# Reworking a minibinder against a YdhG-like domain

The target is the YdhG-like domain-containing protein from *Salisediminibacterium halotolerans*. Structures and binding outcomes alike are computed here, and none has been tested by experiment.

Target sequence: MIEFYEYLQHIDNEHHREKVADILQWLKAEYPQLDAQMKWNTPMFTDSGSFIIGLSTAKGHISIALEQDVIAQFEEAIEQAGYSQTERMFRIRWGEDVDYDLLKKIVDEAIEKKQGQTTFWQ

Starting design: NEEEIINEAFERLLEILRKRFSELKNEKSKILDDFIRSYLRRYVENGGPPKNFFSSELLSKLADYLKEKGIDYKDFLWFFYIQADKVLDELLN

## Pro50→Ala and Lys74→Leu

The first design carried two mutations. Pro50, in a binder loop, made only slight contact with target Thr86. Lys74, near the start of binder helix 4, lay against target Trp121, and its side chain hydrogen-bonded to the backbone of target Gln122. Alanine trimmed the loop residue, while leucine swapped a charged chain for a purely greasy one.

The pair made a poorer predicted binder, and the starting design remained the running best. The model did not settle on a reliable placement for either new residue. Leucine cannot replace lysine's hydrogen bond, which may have contributed, but the two mutations were not separated.

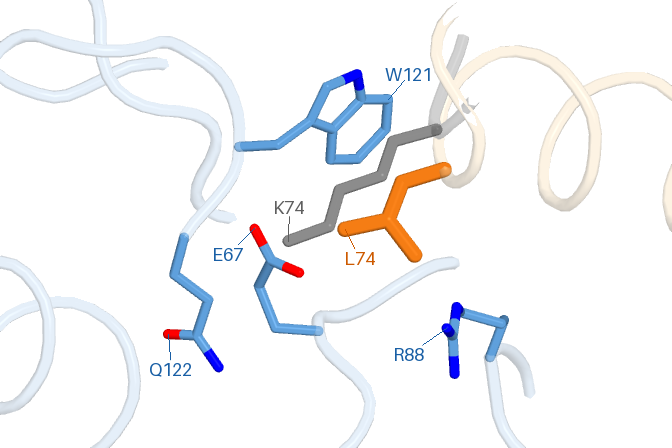
Lys74→Leu in the binder, with the old side chain in gray, the new one in orange and target residues including Trp121 and Gln122 in blue. Throughout, dashed lines are the polar contacts of just the one model drawn; the description keeps to bonds found in a majority of the models.

## Phe53→Asp and Asp72→Ser

Both mutations fell in binder loops. Phe53 touched the target through its backbone, which hydrogen-bonded to target Glu87; its aromatic ring had no listed contact. Asp72 sat at the fringe, near target Trp121. One mutation brought in a negative charge and the other removed one.

Predicted affinity rose by a large margin, and this design became the running best. The backbone hydrogen bond to Glu87 survived, and Asp53 gained a salt bridge with target Arg88 despite the like charge of Glu87 close by. Ser72 held no steady contact, while the side chain of binder Lys86 gained a hydrogen bond to the backbone of target Thr57. A polar residue probably suits position 53 better than an unused greasy ring, though Ser72 may have shared in the gain.

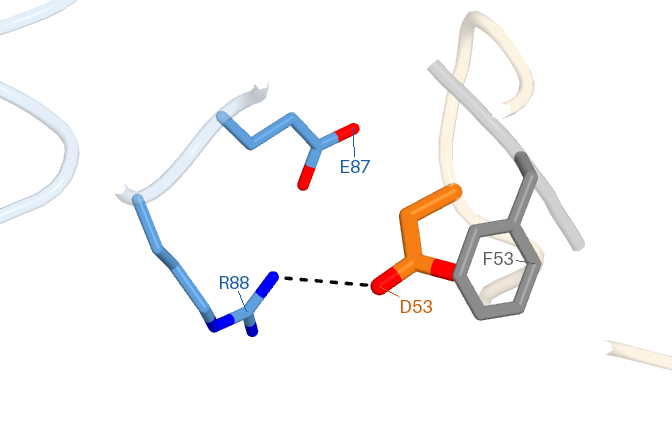
Phe53→Asp in the binder loop, beside target Glu87 and Arg88.

## Asp75→Leu and Asp89→Glu

Both residues belonged to helix 4. Asp75 packed against target Trp40 and hydrogen-bonded to target Trp121. Farther along, Asp89 lay against target Ala58 and His61, and its side chain hydrogen-bonded to the backbone of target Lys59 and Gly60. Leucine removed a charge; glutamate kept the charge on a longer chain.

The modelled interface deteriorated badly, so the running best stood. Neither replacement had a dependable modelled position. Leucine could not restore Asp75's hydrogen bond, a plausible part of the loss, but the share owed to Glu89 is unknown.

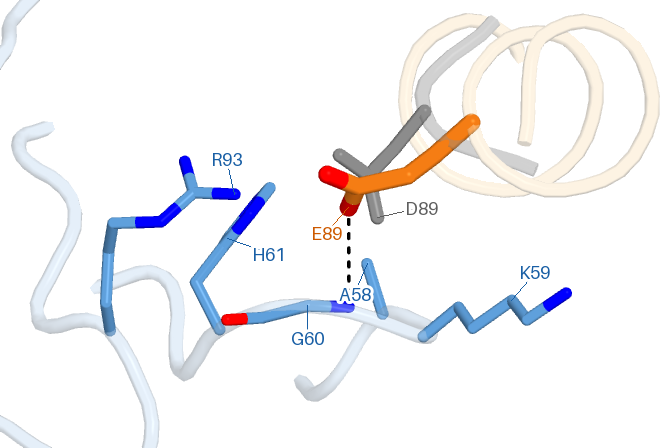
Asp89→Glu in binder helix 4, near target Ala58, Lys59, Gly60 and His61.

## Ile82→Ser

Ile82, on helix 4, rested against target Ser56. This single mutation exchanged its branched, greasy side chain for a small polar one.

The design was a far poorer predicted binder, and it was not carried forward. The model gave no trustworthy placement for Ser82. Since nothing else changed, the loss belongs to this position, and the likely reason is that serine offers too little greasy surface.

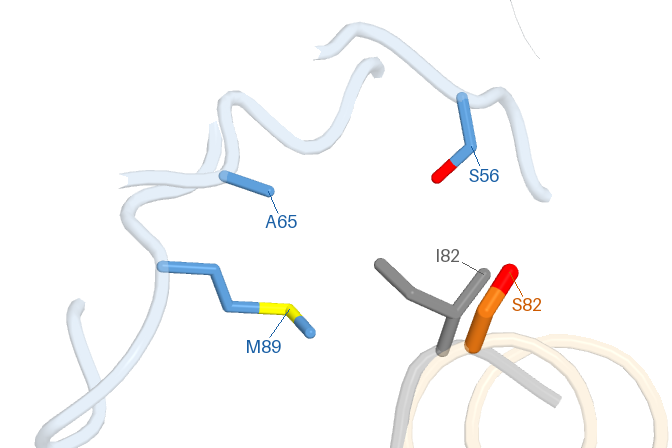
Ile82→Ser in binder helix 4, facing target Ser56, Ala65 and Met89.

## Lys74→Met and Phe79→Met

Here Lys74, still packed on target Trp121 and bonded to the backbone of Gln122, became a long, uncharged methionine. Phe79, also on helix 4, made only marginal contact with target Trp40, and it too became methionine.

Predicted binding was essentially unchanged, and the running best was kept. Met74 still covered Trp121 but lost the hydrogen bond to Gln122, while Met79 packed more fully on Trp40. The salt bridge between binder Asp53 and target Arg88 disappeared. Gains and losses may have offset each other, with methionine's flexible, greasy chain preserving contact with the tryptophans.

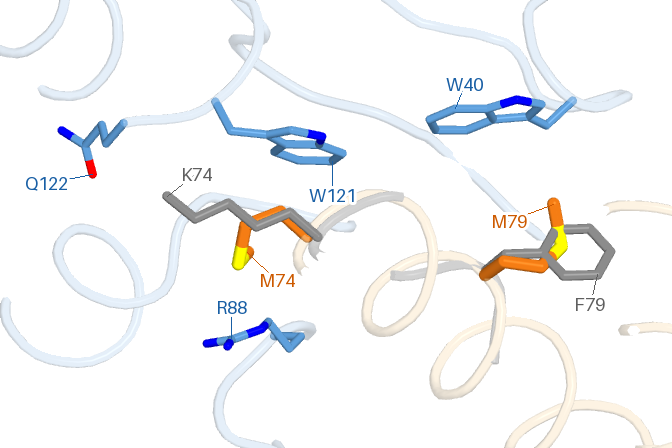
Lys74→Met and Phe79→Met in binder helix 4, near target Trp40, Trp121 and Gln122.

## Asp85→Gln

Asp85, on helix 4, had a dense set of partners: hydrogen bonds to target His61 and Ser63, packing on target Met89, and a salt bridge with target Arg91. Glutamine is polar and can still hydrogen-bond, but it is longer and carries no charge.

The mutation was predicted to diminish binding severely, and the design was set aside. No reliable pose emerged for Gln85. The missing negative charge opposite Arg91 is the likeliest reason.

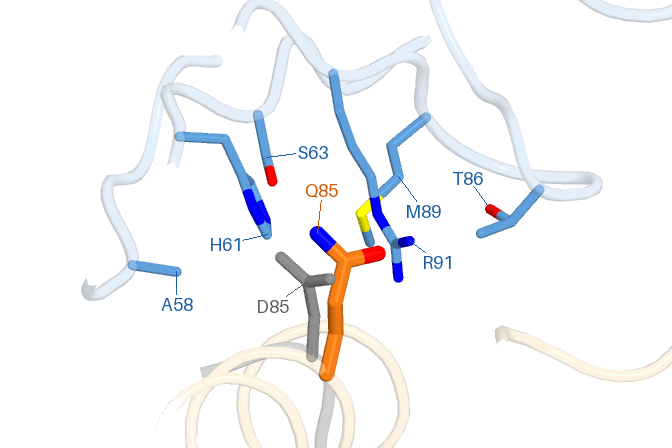
Asp85→Gln in the binder, laid onto the earlier design's pose, with target His61, Ser63, Met89 and Arg91.

## Asp75→Ile and Tyr81→Ile

Asp75 still packed on target Trp40 and hydrogen-bonded to target Trp121. Tyr81, one helix face away, packed on target Arg88. Both became isoleucine, which is greasy, branched and unable to hydrogen-bond through its side chain.

Predicted affinity fell sharply, leaving the running best in place. Neither isoleucine was placed with confidence. As with leucine, the loss of Asp75's hydrogen bond may have mattered, but the change at Tyr81 clouds the reading.

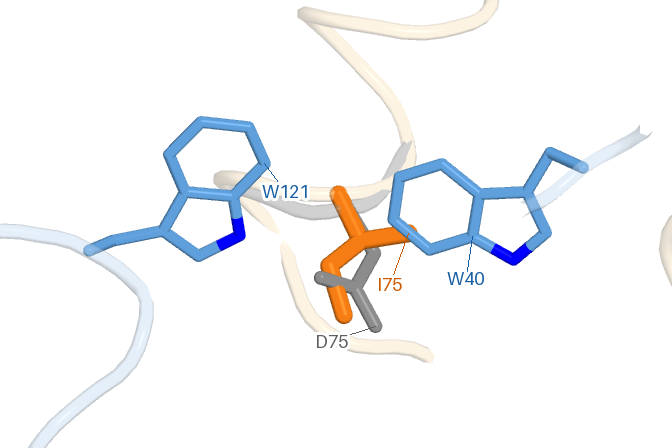
Asp75→Ile in the binder, laid onto the earlier design's pose, with target Trp40 and Trp121.

## Tyr43→Phe and Glu90→Asp

Tyr43, on helix 2, grazed target Arg91, and Glu90, late in helix 4, grazed target Lys59. Phenylalanine kept the ring but dropped the hydroxyl; aspartate kept the charge on a shorter chain.

This design was predicted to bind about as well as the running best, which was retained. Both residues kept the same light contacts. Such conservative changes at marginal positions probably had little to disturb.

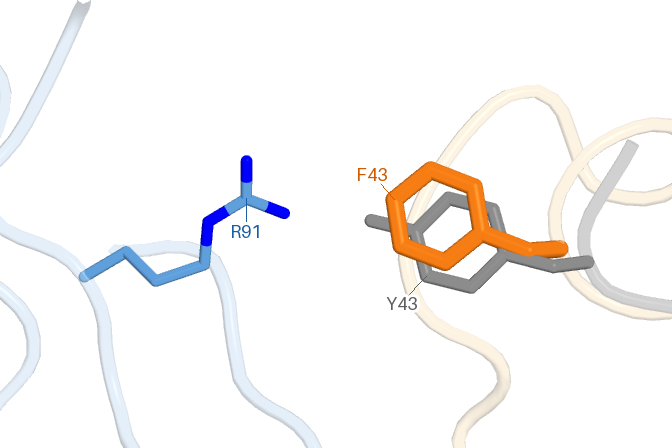
Tyr43→Phe in binder helix 2, near target Arg91.

## Arg20→Gln

Arg20, on helix 1, packed on target Trp40. Glutamine is shorter and uncharged, yet still has a fair length of chain to lay against a ring.

The design was a better predicted binder, a plain gain, and became the running best. Gln20 packed on Trp40 just as arginine had, so the contacts do not explain the improvement.

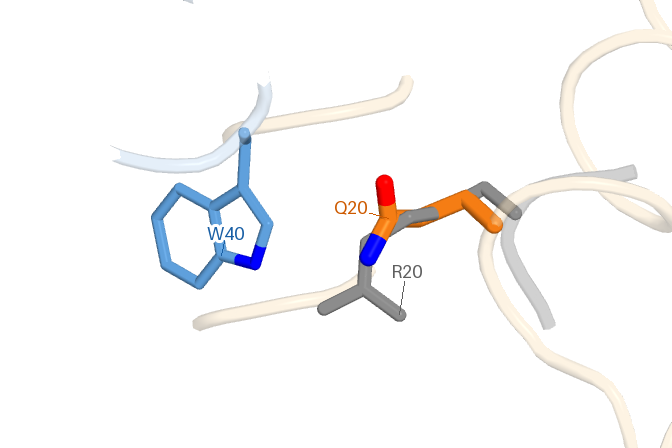
Arg20→Gln in binder helix 1, against target Trp40.

## Asp85→Gly

Asp85 was altered again, with its bonds to target His61, Ser63 and Arg91 and its packing on Met89 all still present. Glycine removed the side chain entirely.

The modelled interface again deteriorated by a large margin, and the running best held. Gly85 had no credible pose. With no side chain there is no charge to pair with Arg91, which fits the earlier result with glutamine.

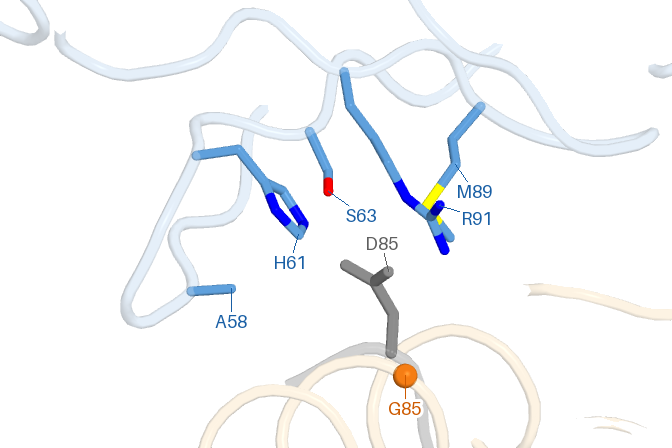
Asp85→Gly in the binder, laid onto the earlier design's pose, with target His61, Ser63, Met89 and Arg91.

## Asp53→Asn and Phe79→Asn

In the running best, Asp53 no longer held a steady contact with the target, while Phe79 packed on target Trp40. Asparagine removed the charge at the first position and the aromatic ring at the second.

Predicted affinity barely moved, and neither mutation was adopted. Asn53 also lacked a steady contact, and Asn79 still packed on Trp40. Together the changes were tolerated, perhaps because asparagine remained polar at 53 and large enough to touch Trp40 from 79.

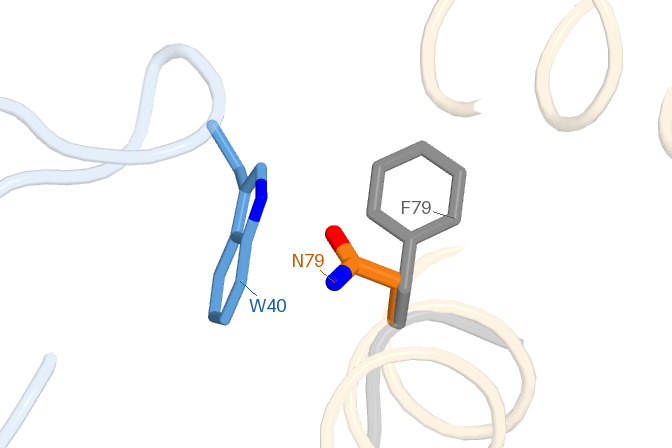
Phe79→Asn in binder helix 4, beside target Trp40.

## Tyr81→Phe and Lys86→Asn

Tyr81 packed on target Arg88, and Lys86 hydrogen-bonded through its side chain to the backbone of target Thr57. Phenylalanine removed only a hydroxyl, whereas asparagine was shorter than lysine and uncharged.

The result was a poorer predicted binder, and the running best stayed. Phe81 kept its packing. Asn86 touched target Ala58 and hydrogen-bonded to His61 and Ser63, the partners Asp85 had held. Asp85 turned to Thr86 and lost its salt bridge with Arg91, while Asp89 now packed on Arg91. Losing that charge pair likely outweighed the new bonds.

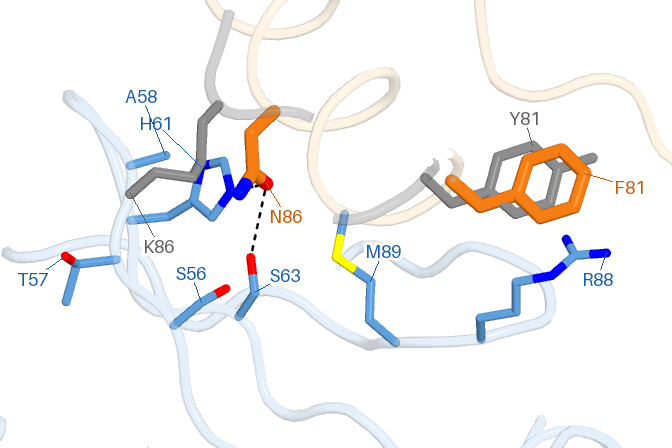
Tyr81→Phe and Lys86→Asn in binder helix 4, near target Thr57, His61, Ser63 and Arg88.

## Gln20→Ala

Gln20 on helix 1 packed on target Trp40. Alanine cut this side chain back to a single methyl group.

Predicted binding dropped heavily, and Gln20 was kept. Ala20 made no steady contact with the target, and binder Asp85 also lost its hydrogen bond to Ser63. Alanine is probably too small to cover Trp40.

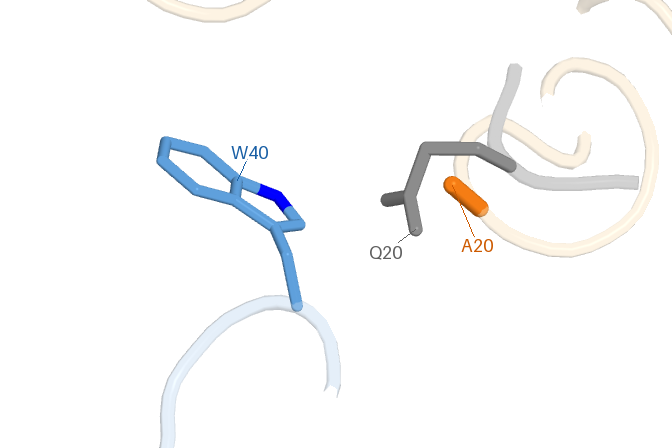
Gln20→Ala in binder helix 1, near target Trp40.

## Asp85→Ala

A third replacement at Asp85 put a small, uncharged methyl group where the residue had bonded to target His61, Ser63 and Arg91.

This too was a much poorer predicted binder, and the running best was unchanged. Ala85 was not confidently placed. Glutamine, glycine and alanine differ in size and polarity, but all lack the negative charge that can pair with Arg91.

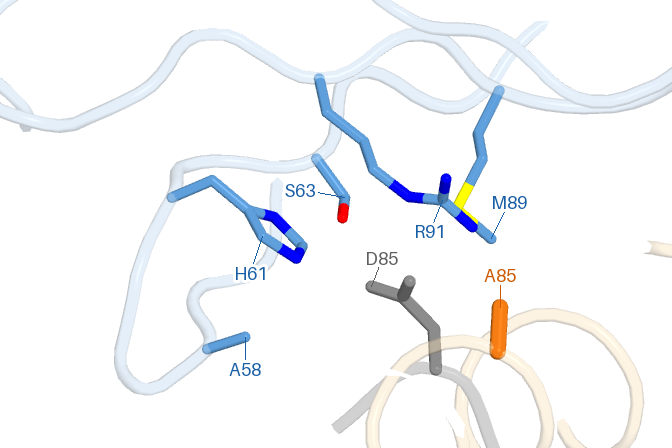
Asp85→Ala in binder helix 4, with target His61, Ser63, Met89 and Arg91.

## Asp75→Asn and Ile82→Val

Asp75 packed on target Trp40 and hydrogen-bonded to Trp121; asparagine is nearly the same size but neutral. Ile82 lightly touched target Ser56, Ala65 and Met89; valine is slightly smaller and equally greasy.

Predicted affinity fell plainly, and the pair was not adopted. Asn75 kept both of its contacts, and Val82 lost only the light touch on Ala65. Those small differences do not account for the decline, nor do they show which mutation caused it.

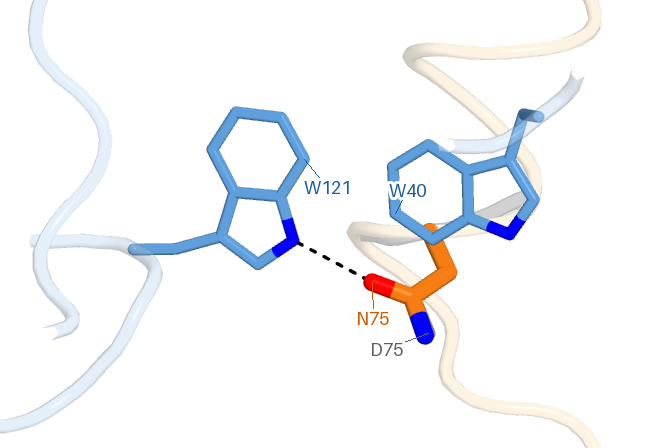
Asp75→Asn in binder helix 4, near target Trp40 and Trp121.

## Pro49→Gln and Trp78→Phe

Pro49, in a loop, packed on target Thr86 and Arg91. Trp78, on helix 4, spread over target Trp40, Thr42, Met44, Ala65 and Trp121. Glutamine made the loop position polar; phenylalanine kept an aromatic ring but a smaller one.

The modelled interface improved plainly, and this design became the running best. Gln49 packed on Ser84 and Gln85, with its side chain hydrogen-bonded to the backbone of Gln85. Phe78 gave up Thr42 but reached Phe51 and Arg88 while keeping its other partners. Nearby, the backbone of binder Gly48 bonded to Arg91, and Pro50 packed on Thr86. The added polar contacts in the loop may have helped, but the mutations were not tested apart.

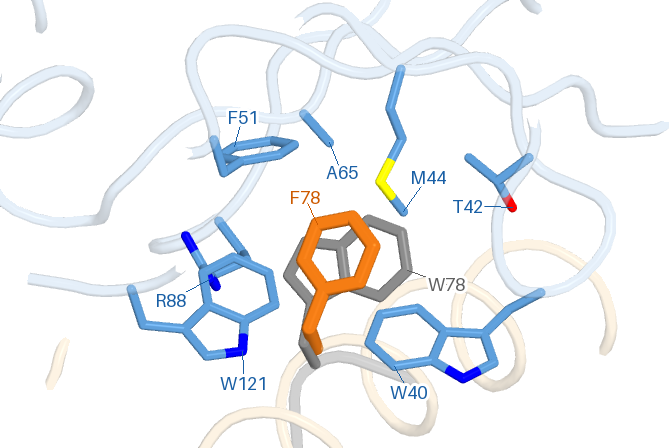
Trp78→Phe in binder helix 4, among target Trp40, Met44, Phe51, Ala65, Arg88 and Trp121.

## The best design

The last running best is the best design overall, a far better predicted binder than the start. It carries Arg20→Gln, Pro49→Gln, Phe53→Asp, Asp72→Ser and Trp78→Phe.

Final design: NEEEIINEAFERLLEILRKQFSELKNEKSKILDDFIRSYLRRYVENGGQPKNDFSSELLSKLADYLKEKGISYKDFLFFFYIQADKVLDELLN

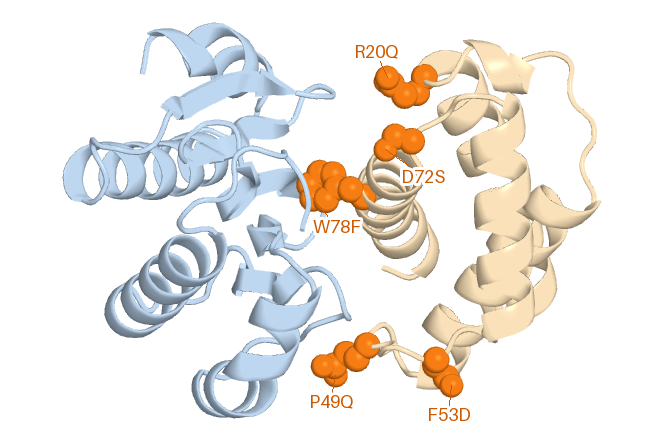
The whole final complex, with the target in pale blue, the binder in pale orange and the side chains that differ from the start as orange spheres.

## What this target wants from a binder

The predictions favor a helix 4 that combines greasy and acidic side chains. The clearest requirement is aspartate at 85, facing target His61, Ser63 and Arg91: three uncharged replacements, each tested alone, were all predicted to be far worse. At 82, a branched greasy residue is favored over serine; valine remains unsettled because it was tested only alongside another mutation.

Target Trp40 and Trp121 want good coverage. From position 20, a medium-length polar chain such as glutamine is favored, and alanine should be avoided. Phenylalanine at 78 suits the greasy patch in the best design, though its benefit was never separated from that of Gln49. Aspartate at 75 is the safer choice, since all three designs that replaced it fell, each with a second mutation present. Aspartate at 89 and lysine at 86 also merit keeping, with the same reservation.

In the loops, the predictions lean toward polar residues at 49 and 53, again from paired changes. Positions 43, 79 and 90 seem more forgiving, as does 74 toward methionine, though those too were tested in pairs. The main things to avoid are losing the negative charge opposite Arg91, shrinking the side chain over Trp40 and putting a small polar residue at 82.